Substitutions in a minibinder against a TrpR-like protein

The target is the TrpR-like protein YerC/YecD from Eubacteriales, or possibly one domain of it, with the sequence: MSRIKVKRSEEMDALFQAILTLKDLDECYAFFSDLLTVQEVSAIAQRMQVARLLAEGNTYESIRRQVPVSSSTITRINTELRYGSGGYQMVLERIYPNQTPSQPSE

The starting design is a minibinder of 79 residues: MTEAERRRREALRRAREGGEAEKERIIEAEAAAVMDYIEQIYEDFLRRGDDGDYDEYEAAIDAAARVFDAAVEEIERAD

A model of the two together, with the target as the first chain:
């Protein structure tokens, strides 16, 4: 059973509807640059990179050599990949359409 | 002493006796172990159904991840 921890609300719907209007990378860079600090954007981008590397079957040590994140961050992302909403897997399949092998850690 | 504490002490002993390749192997084994423990936390949360507290679940995941992170730091420092 998947869990979506962000509860529906008018405020969250408005945010996600705004994101859904973005047409290309230029618009993403503009909106998220206004919305978040550079550090916040970088942290989010690092989480996406870790999720991709985990889905590709990389070890924790290999990931830590490539991305400046803690082992606890990797563990939290791995938990969402295995027991989350499926959101990481859904987006990663769309961005990286090359077929990823079955998850050997699962 | 709990099973987790005994396992951690054995991992540290092996890390002190081995080189970098042994440390990496030990860290990956500890990573697999923490994910097994997290599976138990997740299954317990599912079993509670409507009685489950998502904040408690998230806190338990976070605590497990932080304990693992501390163990990795100790293993990497071992000589």
């Amino acid at each position: 059973m998947s869990r979506i921890k962000v509860k529906r609300s008018e405020e969250m719907d408005a945010l996600f509807q705004a994101i859904l209007t973005l047409k290309d990378l230029d618009e993403c860079y503009a909106f998220f640059s206004d919305l978040l600090t550079v550090q916040e954007v970088s942290a989010i981008a690092q989480r996406m990179q870790v999720a991709r590397l985990l889905a590709e079957g990389n070890t924790y040590e290999s990931i830590r050599r490539q991305v400046p994140v803690s082992s606890s961050t990797i563990t939290r992302i791995n938990t969402e990949l295995r027991y989350g909403s499926g959101g990481y897997q859904m987006v990663l399949e769309r961005i990286y359409p090359n077929q990823t092998p079955s998850q050997p850690s699962e | 002493m709990t099973e987790a504490e005994r396992r951690r002490r054995e991992a540290l002993r092996r890390a002190r006796e081995g080189g970098e390749a042994e440390k990496e192997r030990i860290i990956e084994a500890e990573a697999a172990a923490v994910m097994d423990y997290i599976e138990q936390i997740y299954e317990d949360f599912l079993r509670r159904g409507d009685d489950g507290d998502y904040d408690e679940y998230e806190a338990a995941i976070d605590a497990a991840a932080r304990v693992f992170d501390a163990a990795v730091e100790e293993i990497e420092r071992a000589d």

All structures and binding effects described here come from computation, and none has been measured.

The first mutant combines I27R and F45Y in the binder, and the pair is predicted to be harmless, with no gain. On binder helix 2, I27 rests against target E61. Arginine adds a salt bridge to that glutamate but also approaches the positive charge of target R64, which may offset the benefit. Tyrosine at 45 lies against target R3 as phenylalanine did. The starting sequence remains the working design.

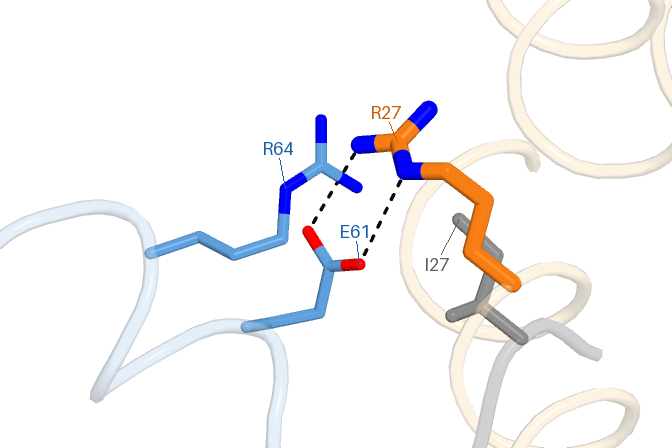
Binder substitution I27R, with the old side chain in gray, the new one in orange, and target E61 and R64 in blue. The close-ups each come from a single predicted structure, whose polar contacts are dashed; a bond that most other predictions lack is treated as absent in the text.

With M35Q and A65F, predicted binding is far weaker. Binder M35 normally lies against target N78 and R82, and A65, on helix 3, sits against target S72 and T75. The mutant cannot be placed reliably on the target, so its contacts are unknown. Losing a nonpolar side chain or forcing a ring into the space of a methyl group could each be responsible. Neither substitution is kept.

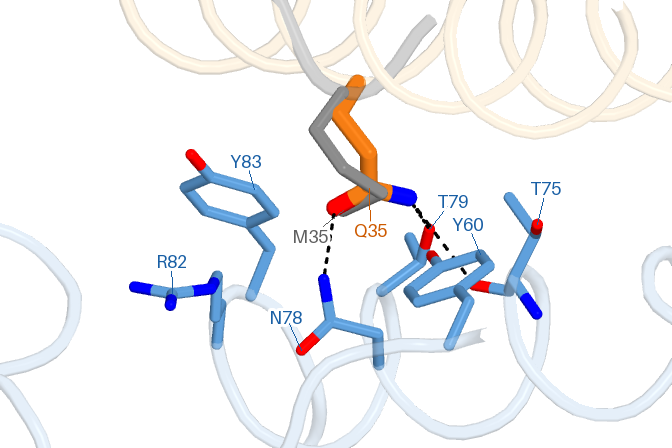
Binder substitution M35Q, with target N78, R82 and their neighbors.

R66D, made alone, is predicted to be helpful. The original arginine on helix 3 only grazes target S72, whereas aspartate forms a salt bridge with target R76, already a partner of binder D62. The likely reason for the gain is that a negative charge replaces a positive one beside a basic part of the target. D66 enters the working design.

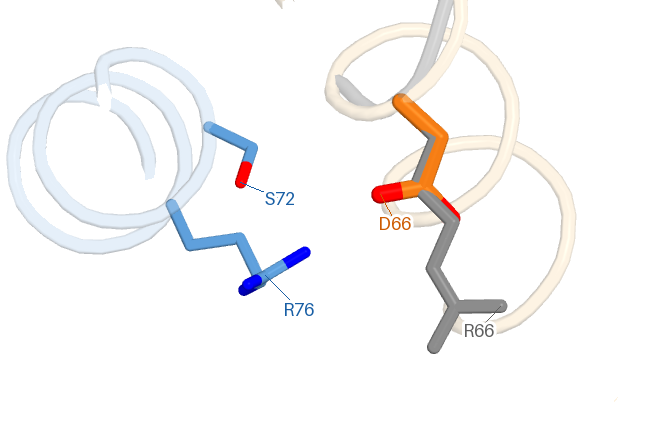
Binder substitution R66D, with target S72 and R76.

Y42V weakens predicted binding. Both side chains contact target Y83 from helix 2, so the contacts alone do not explain the loss. A small, branched valine may cover the target ring less well than tyrosine does, and it is generally less suited to a helix. Y42 stays.

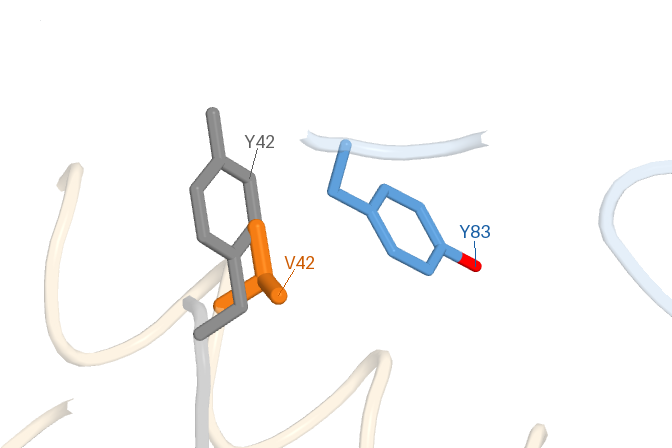
Binder substitution Y42V beside target Y83.

The combination of E28N and M35Q is predicted to be very harmful. Binder E28 lies against target T59 and Y60 and forms hydrogen bonds to the backbone of Y60 and E61, a role for which a neutral amide may be less suited. The mutant has no dependable bound structure. Both mutants carrying M35Q share this result, which casts suspicion on glutamine there without isolating it. The pair is discarded.

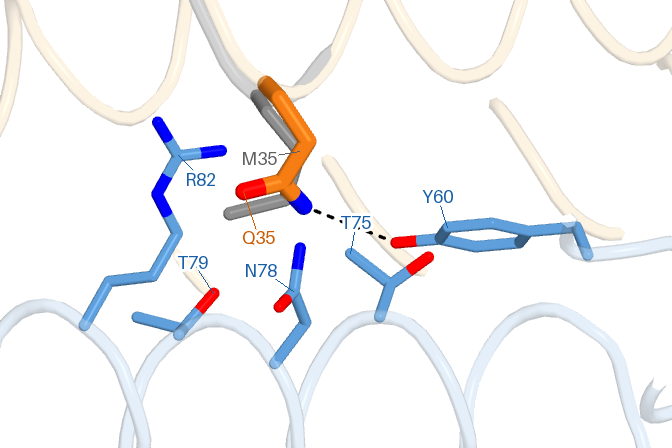
Binder substitution M35Q among target Y60, T75, N78, T79 and R82.

E28D with A31F leaves predicted binding about the same. Aspartate preserves the hydrogen bonds to the backbone of target Y60 and E61 but gives up packing against T59 and Y60. One turn along helix 2, alanine touches only target Y60, while phenylalanine also reaches L54, I74, T75 and N78. A gain at one position may balance a loss at the other. The working design is unchanged.

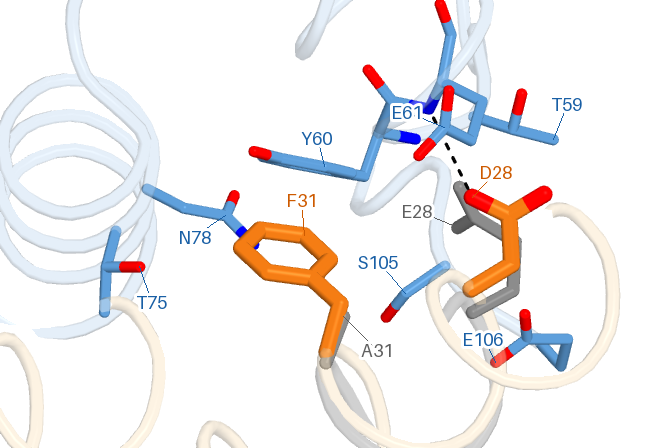
Binder substitutions E28D and A31F, with target T59, Y60, E61, T75 and N78.

Predicted binding is much weaker for the single substitution E39V. Glutamate and valine both touch target Y83 from helix 2, and binder V72 even gains a contact with target S71, so the contacts offer no explanation. The lost charge or the poorer helix propensity of valine might matter. E39 is retained.

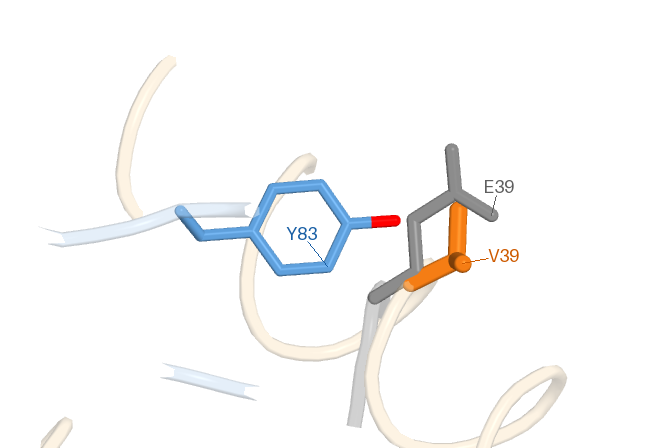
Binder substitution E39V beside target Y83.

The next mutant pairs I27R with D69E, and its predicted binding is stronger. Binder R27 again adds a salt bridge to target E61 while lying near target R64. On helix 3, D69 forms hydrogen bonds to target S71 and to the backbone of S71 and S72, and the longer glutamate exchanges these for a bond to the S72 side chain. Since I27R brought no gain alongside F45Y, D69E or the combination may be responsible. Both substitutions are carried forward.

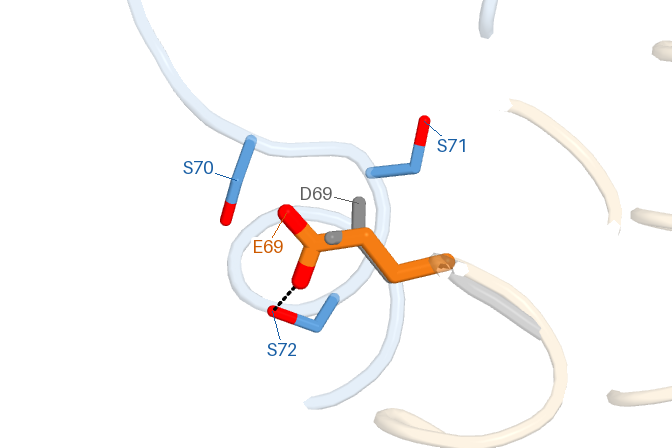
Binder substitution D69E, with target S70, S71 and S72.

Together, E24N and F68N are predicted to be strongly harmful. Asparagine at 24 forms a hydrogen bond to target E61 but loses the salt bridge to target R65. At 68, a ring lying against target Y60 and S71 gives way to a small amide bonded to S71. Binder R27 also loses its salt bridge to target E61. The new hydrogen bonds apparently cannot repay the lost packing and charge pairing, and the mutant is set aside.

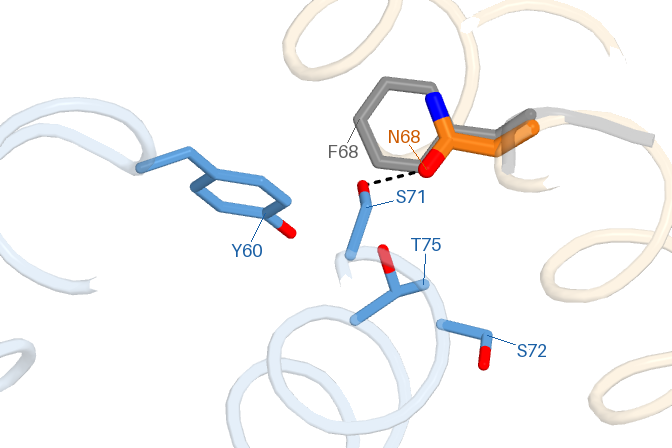
Binder substitution F68N, with target Y60, S71, S72 and T75.

E69Q is predicted to be harmless, though no improvement. Where glutamate bonds to the side chain of target S72, glutamine bonds to the backbone of S71 and S72 and rests against both. This suggests that a polar side chain of this length can serve the serines without carrying a charge. The working design keeps E69.

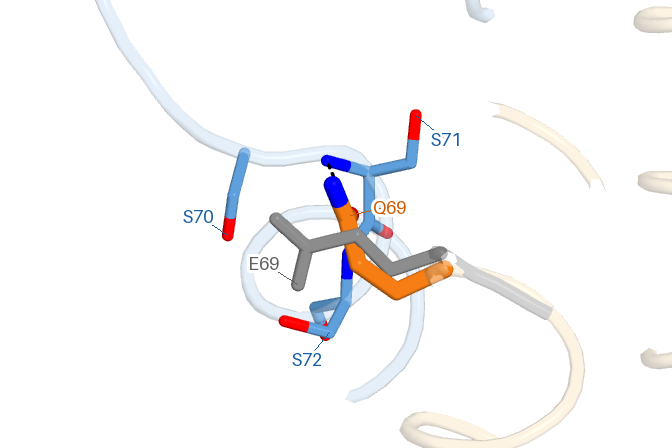
Binder substitution E69Q beside target S70, S71 and S72.

A65T and D66K together give weaker predicted binding. Threonine touches the same target residues as alanine, namely S72, T75 and R76. Lysine loses the salt bridge that aspartate made and scarcely contacts target R76, while binder E69 loses its hydrogen bond to target S72. The result agrees with the preference for an acid at 66 inferred from R66D, although threonine may contribute. Neither is adopted.

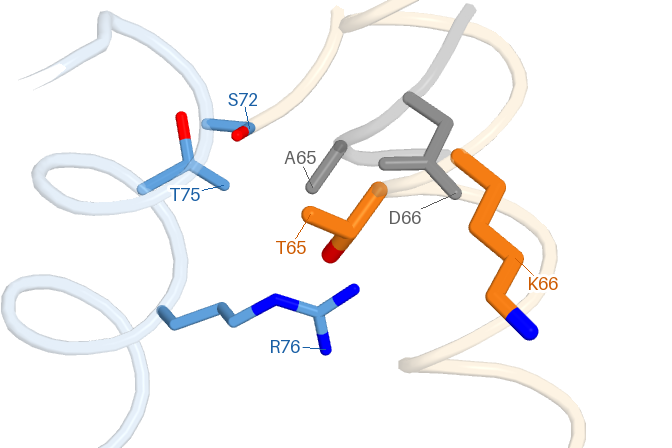
Binder substitutions A65T and D66K, with target S72, T75 and R76.

For E28M with E69S, predicted binding is far weaker. Methionine cannot reproduce the hydrogen bonds of glutamate to the backbone of target Y60 and E61, and it finds no lasting contact. The nearby salt bridge from binder E24 to target R65 also disappears. Serine at 69 touches target S71 and S72 but lacks the hydrogen bond of glutamate. Losing polar anchors on both helices plausibly explains the result, and the mutant is dropped.

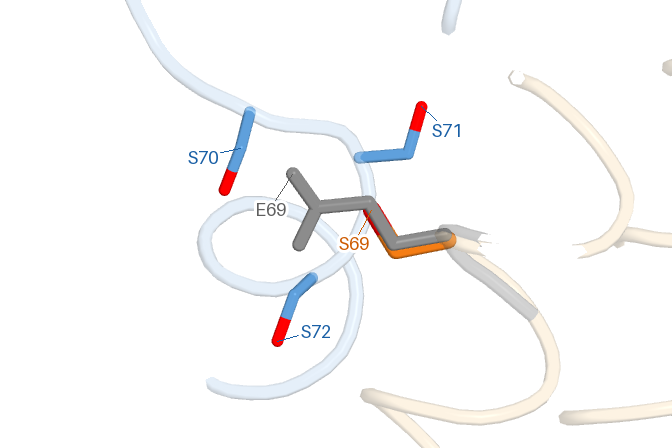
Binder substitution E69S, with target S70, S71 and S72.

The pair E24D and R27K is predicted to be neutral. Lysine keeps the salt bridge that arginine made to target E61, and is likewise close to target R64. The shorter acid at 24 loses both its packing against target E61 and its salt bridge to R65, which suggests that these contacts are dispensable. E24 and R27 remain in the working design.

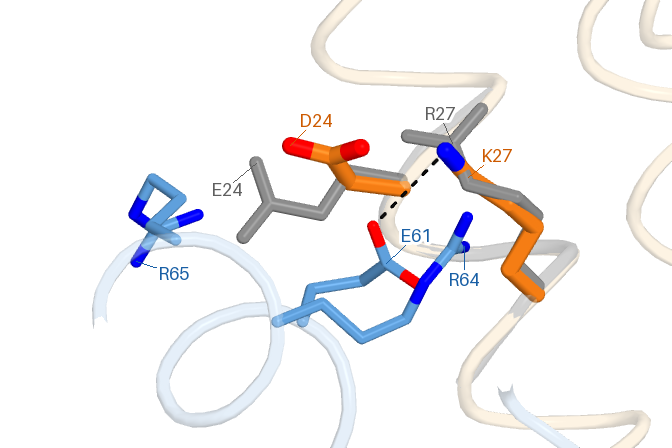
Binder substitutions R27K and E24D, with target E61, R64 and R65.

Introducing E28S and F68T makes predicted binding much weaker. Serine, probably too short to reach the target backbone at Y60 and E61, makes no stable contact, and binder E24 again parts from target R65. Threonine at 68 still touches target Y60 and adds a hydrogen bond to T75, but it leaves S71 and offers much less nonpolar surface than phenylalanine. Either substitution could account for the loss, and both are rejected.

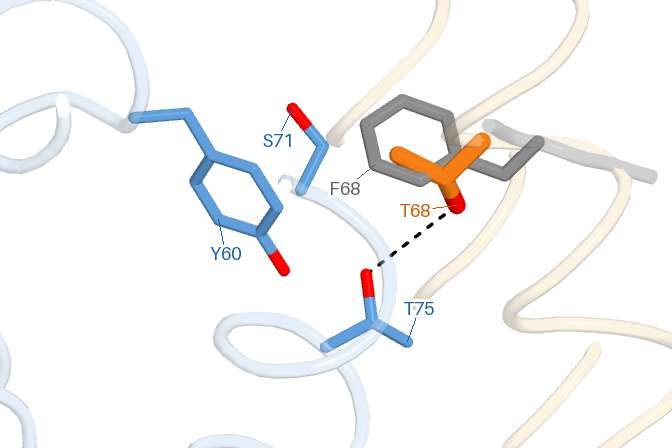
Binder substitution F68T, with target Y60, S71 and T75.

A mutant carrying A31F and F45Y is predicted to be helpful. Phenylalanine extends the contact at 31 from target Y60 to I74, T75 and N78, apparently filling space that alanine leaves open, this time with binder E28 in place. Further along helix 2, F45 has no persistent contact in the working design, whereas tyrosine, with its added hydroxyl, forms a hydrogen bond to target R3. Each substitution has appeared in a neutral pair, so neither can take sole credit. Both join the working design.

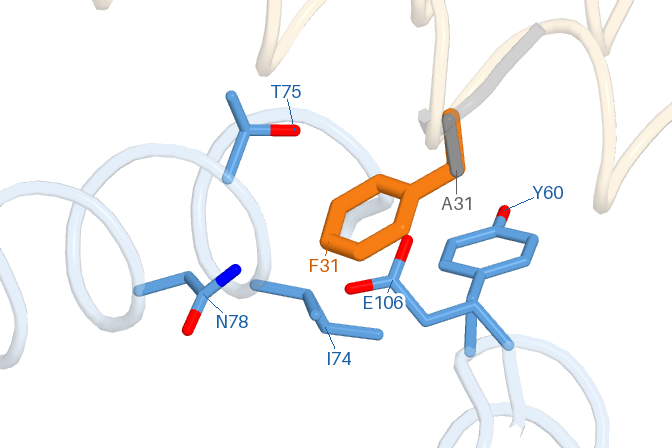
Binder substitution A31F, with target Y60, I74, T75 and N78.

F31L with F68Y is predicted to be very harmful. Leucine keeps the contact with target Y60 but loses I74, T75 and N78. Tyrosine at 68 touches target Y60 and S71 just as phenylalanine does. The reduced packing at 31 is the more visible change, but placing a hydroxyl in the interface at 68 could also be costly. Both phenylalanines are retained.

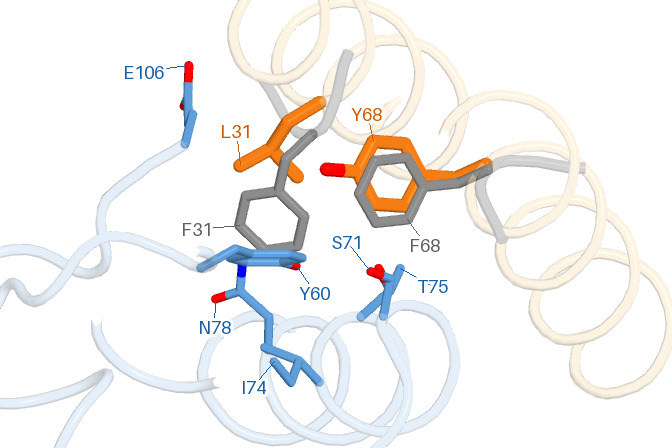
Binder substitutions F31L and F68Y, with target Y60, S71, I74, T75 and N78.

Predicted binding is essentially unchanged by E28D and I61V. Aspartate again loses packing against target T59 and Y60 while holding the backbone of Y60 and E61, which suggests that the hydrogen bonds matter more than side-chain length. On helix 3, valine contacts target T79 as isoleucine did. The working design stays as it is.

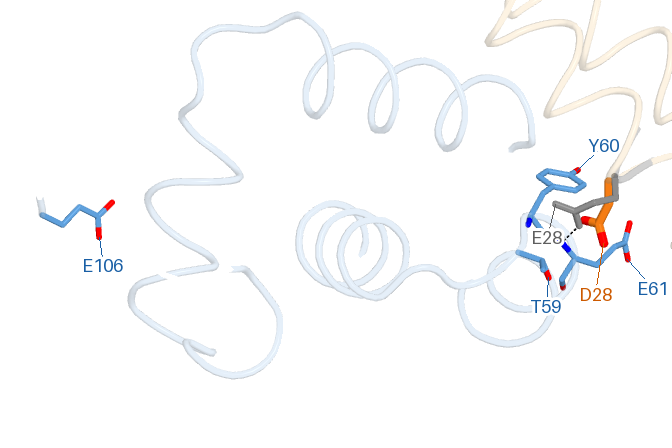
Binder substitution E28D, with target T59, Y60 and E61.

F31A and E69D, which restore two starting residues, are predicted to be harmful. Alanine withdraws from target I74, T75 and N78, leaving only Y60. Aspartate bonds to the backbone of target S71 in place of the bonds that glutamate makes to the side chain and backbone of S72. The longer reach of one or both larger residues seems to matter, and neither reversion is kept.

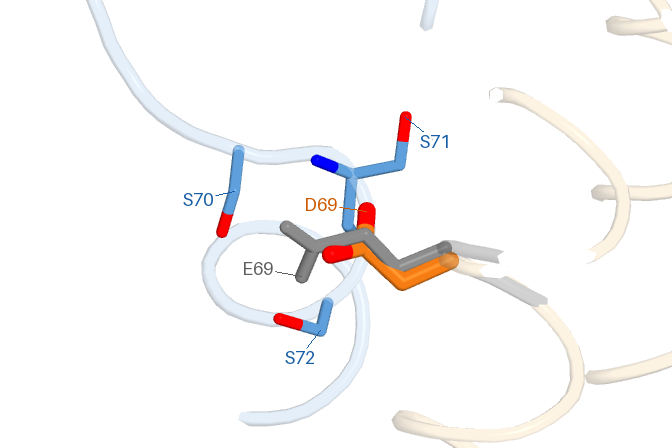
Binder substitution E69D beside target S70, S71 and S72.

E24A combined with E28D is predicted to be harmless but brings no gain. Alanine still touches target E61 and gives up the salt bridge to R65, perhaps compensated by the removal of a negative charge near E61. Aspartate at 28 once more maintains the hydrogen bonds to the target backbone. The substitutions are not carried forward.

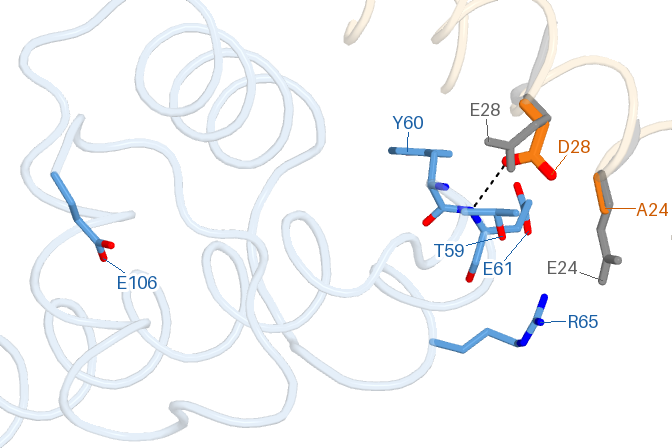
Binder substitutions E28D and E24A, with target T59, Y60, E61 and R65.

The best design overall carries I27R, A31F, F45Y, R66D and D69E. Its predicted binding is far stronger than that of the starting design, and its interface is modelled with confidence. Its sequence is: MTEAERRRREALRRAREGGEAEKERIREAEFAAVMDYIEQIYEDYLRRGDDGDYDEYEAAIDAAADVFEAAVEEIERAD

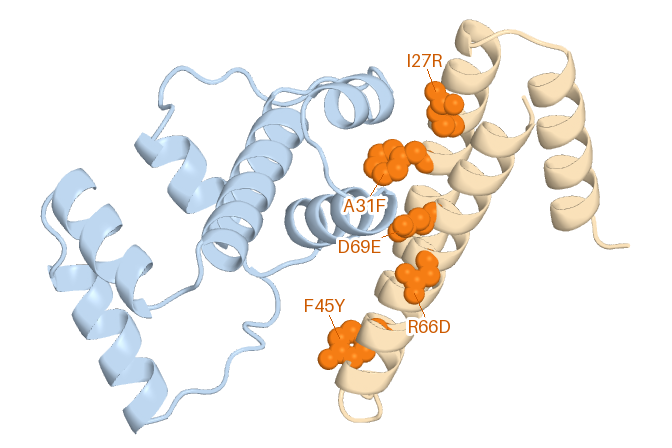
The final complex, with the target in pale blue, the binder in pale orange, and side chains that differ from the start as orange spheres.

Around target Y60 and E61, the predictions favor a binder that combines a polar anchor with aromatic packing. Binder position 28 is best served by glutamate or aspartate, either of which bonds to the target backbone. Phenylalanine is favored at 31, where it spans target Y60, I74, T75 and N78, and at 68, against target Y60 and S71. Every mutant that removes the acid at 28 or replaces F68 is predicted to bind far more weakly, although each carries a second substitution. Arginine or lysine at 27 pairs with target E61, while position 24 tolerates aspartate or alanine.

Elsewhere, the predictions favor an acid at binder position 66, joining D62 opposite target R76, and glutamate or glutamine at 69, facing target S71 and S72. They also favor keeping binder E39 and Y42 against target Y83, and tyrosine at 45 may help through its bond to target R3. The clearest things to avoid are valine at 39 or 42 and a positive charge at 66. On the less direct evidence of paired substitutions, it also seems best to keep methionine at 35, to avoid enlarging A65, and not to trade aromatic packing for small polar side chains, even when these add hydrogen bonds.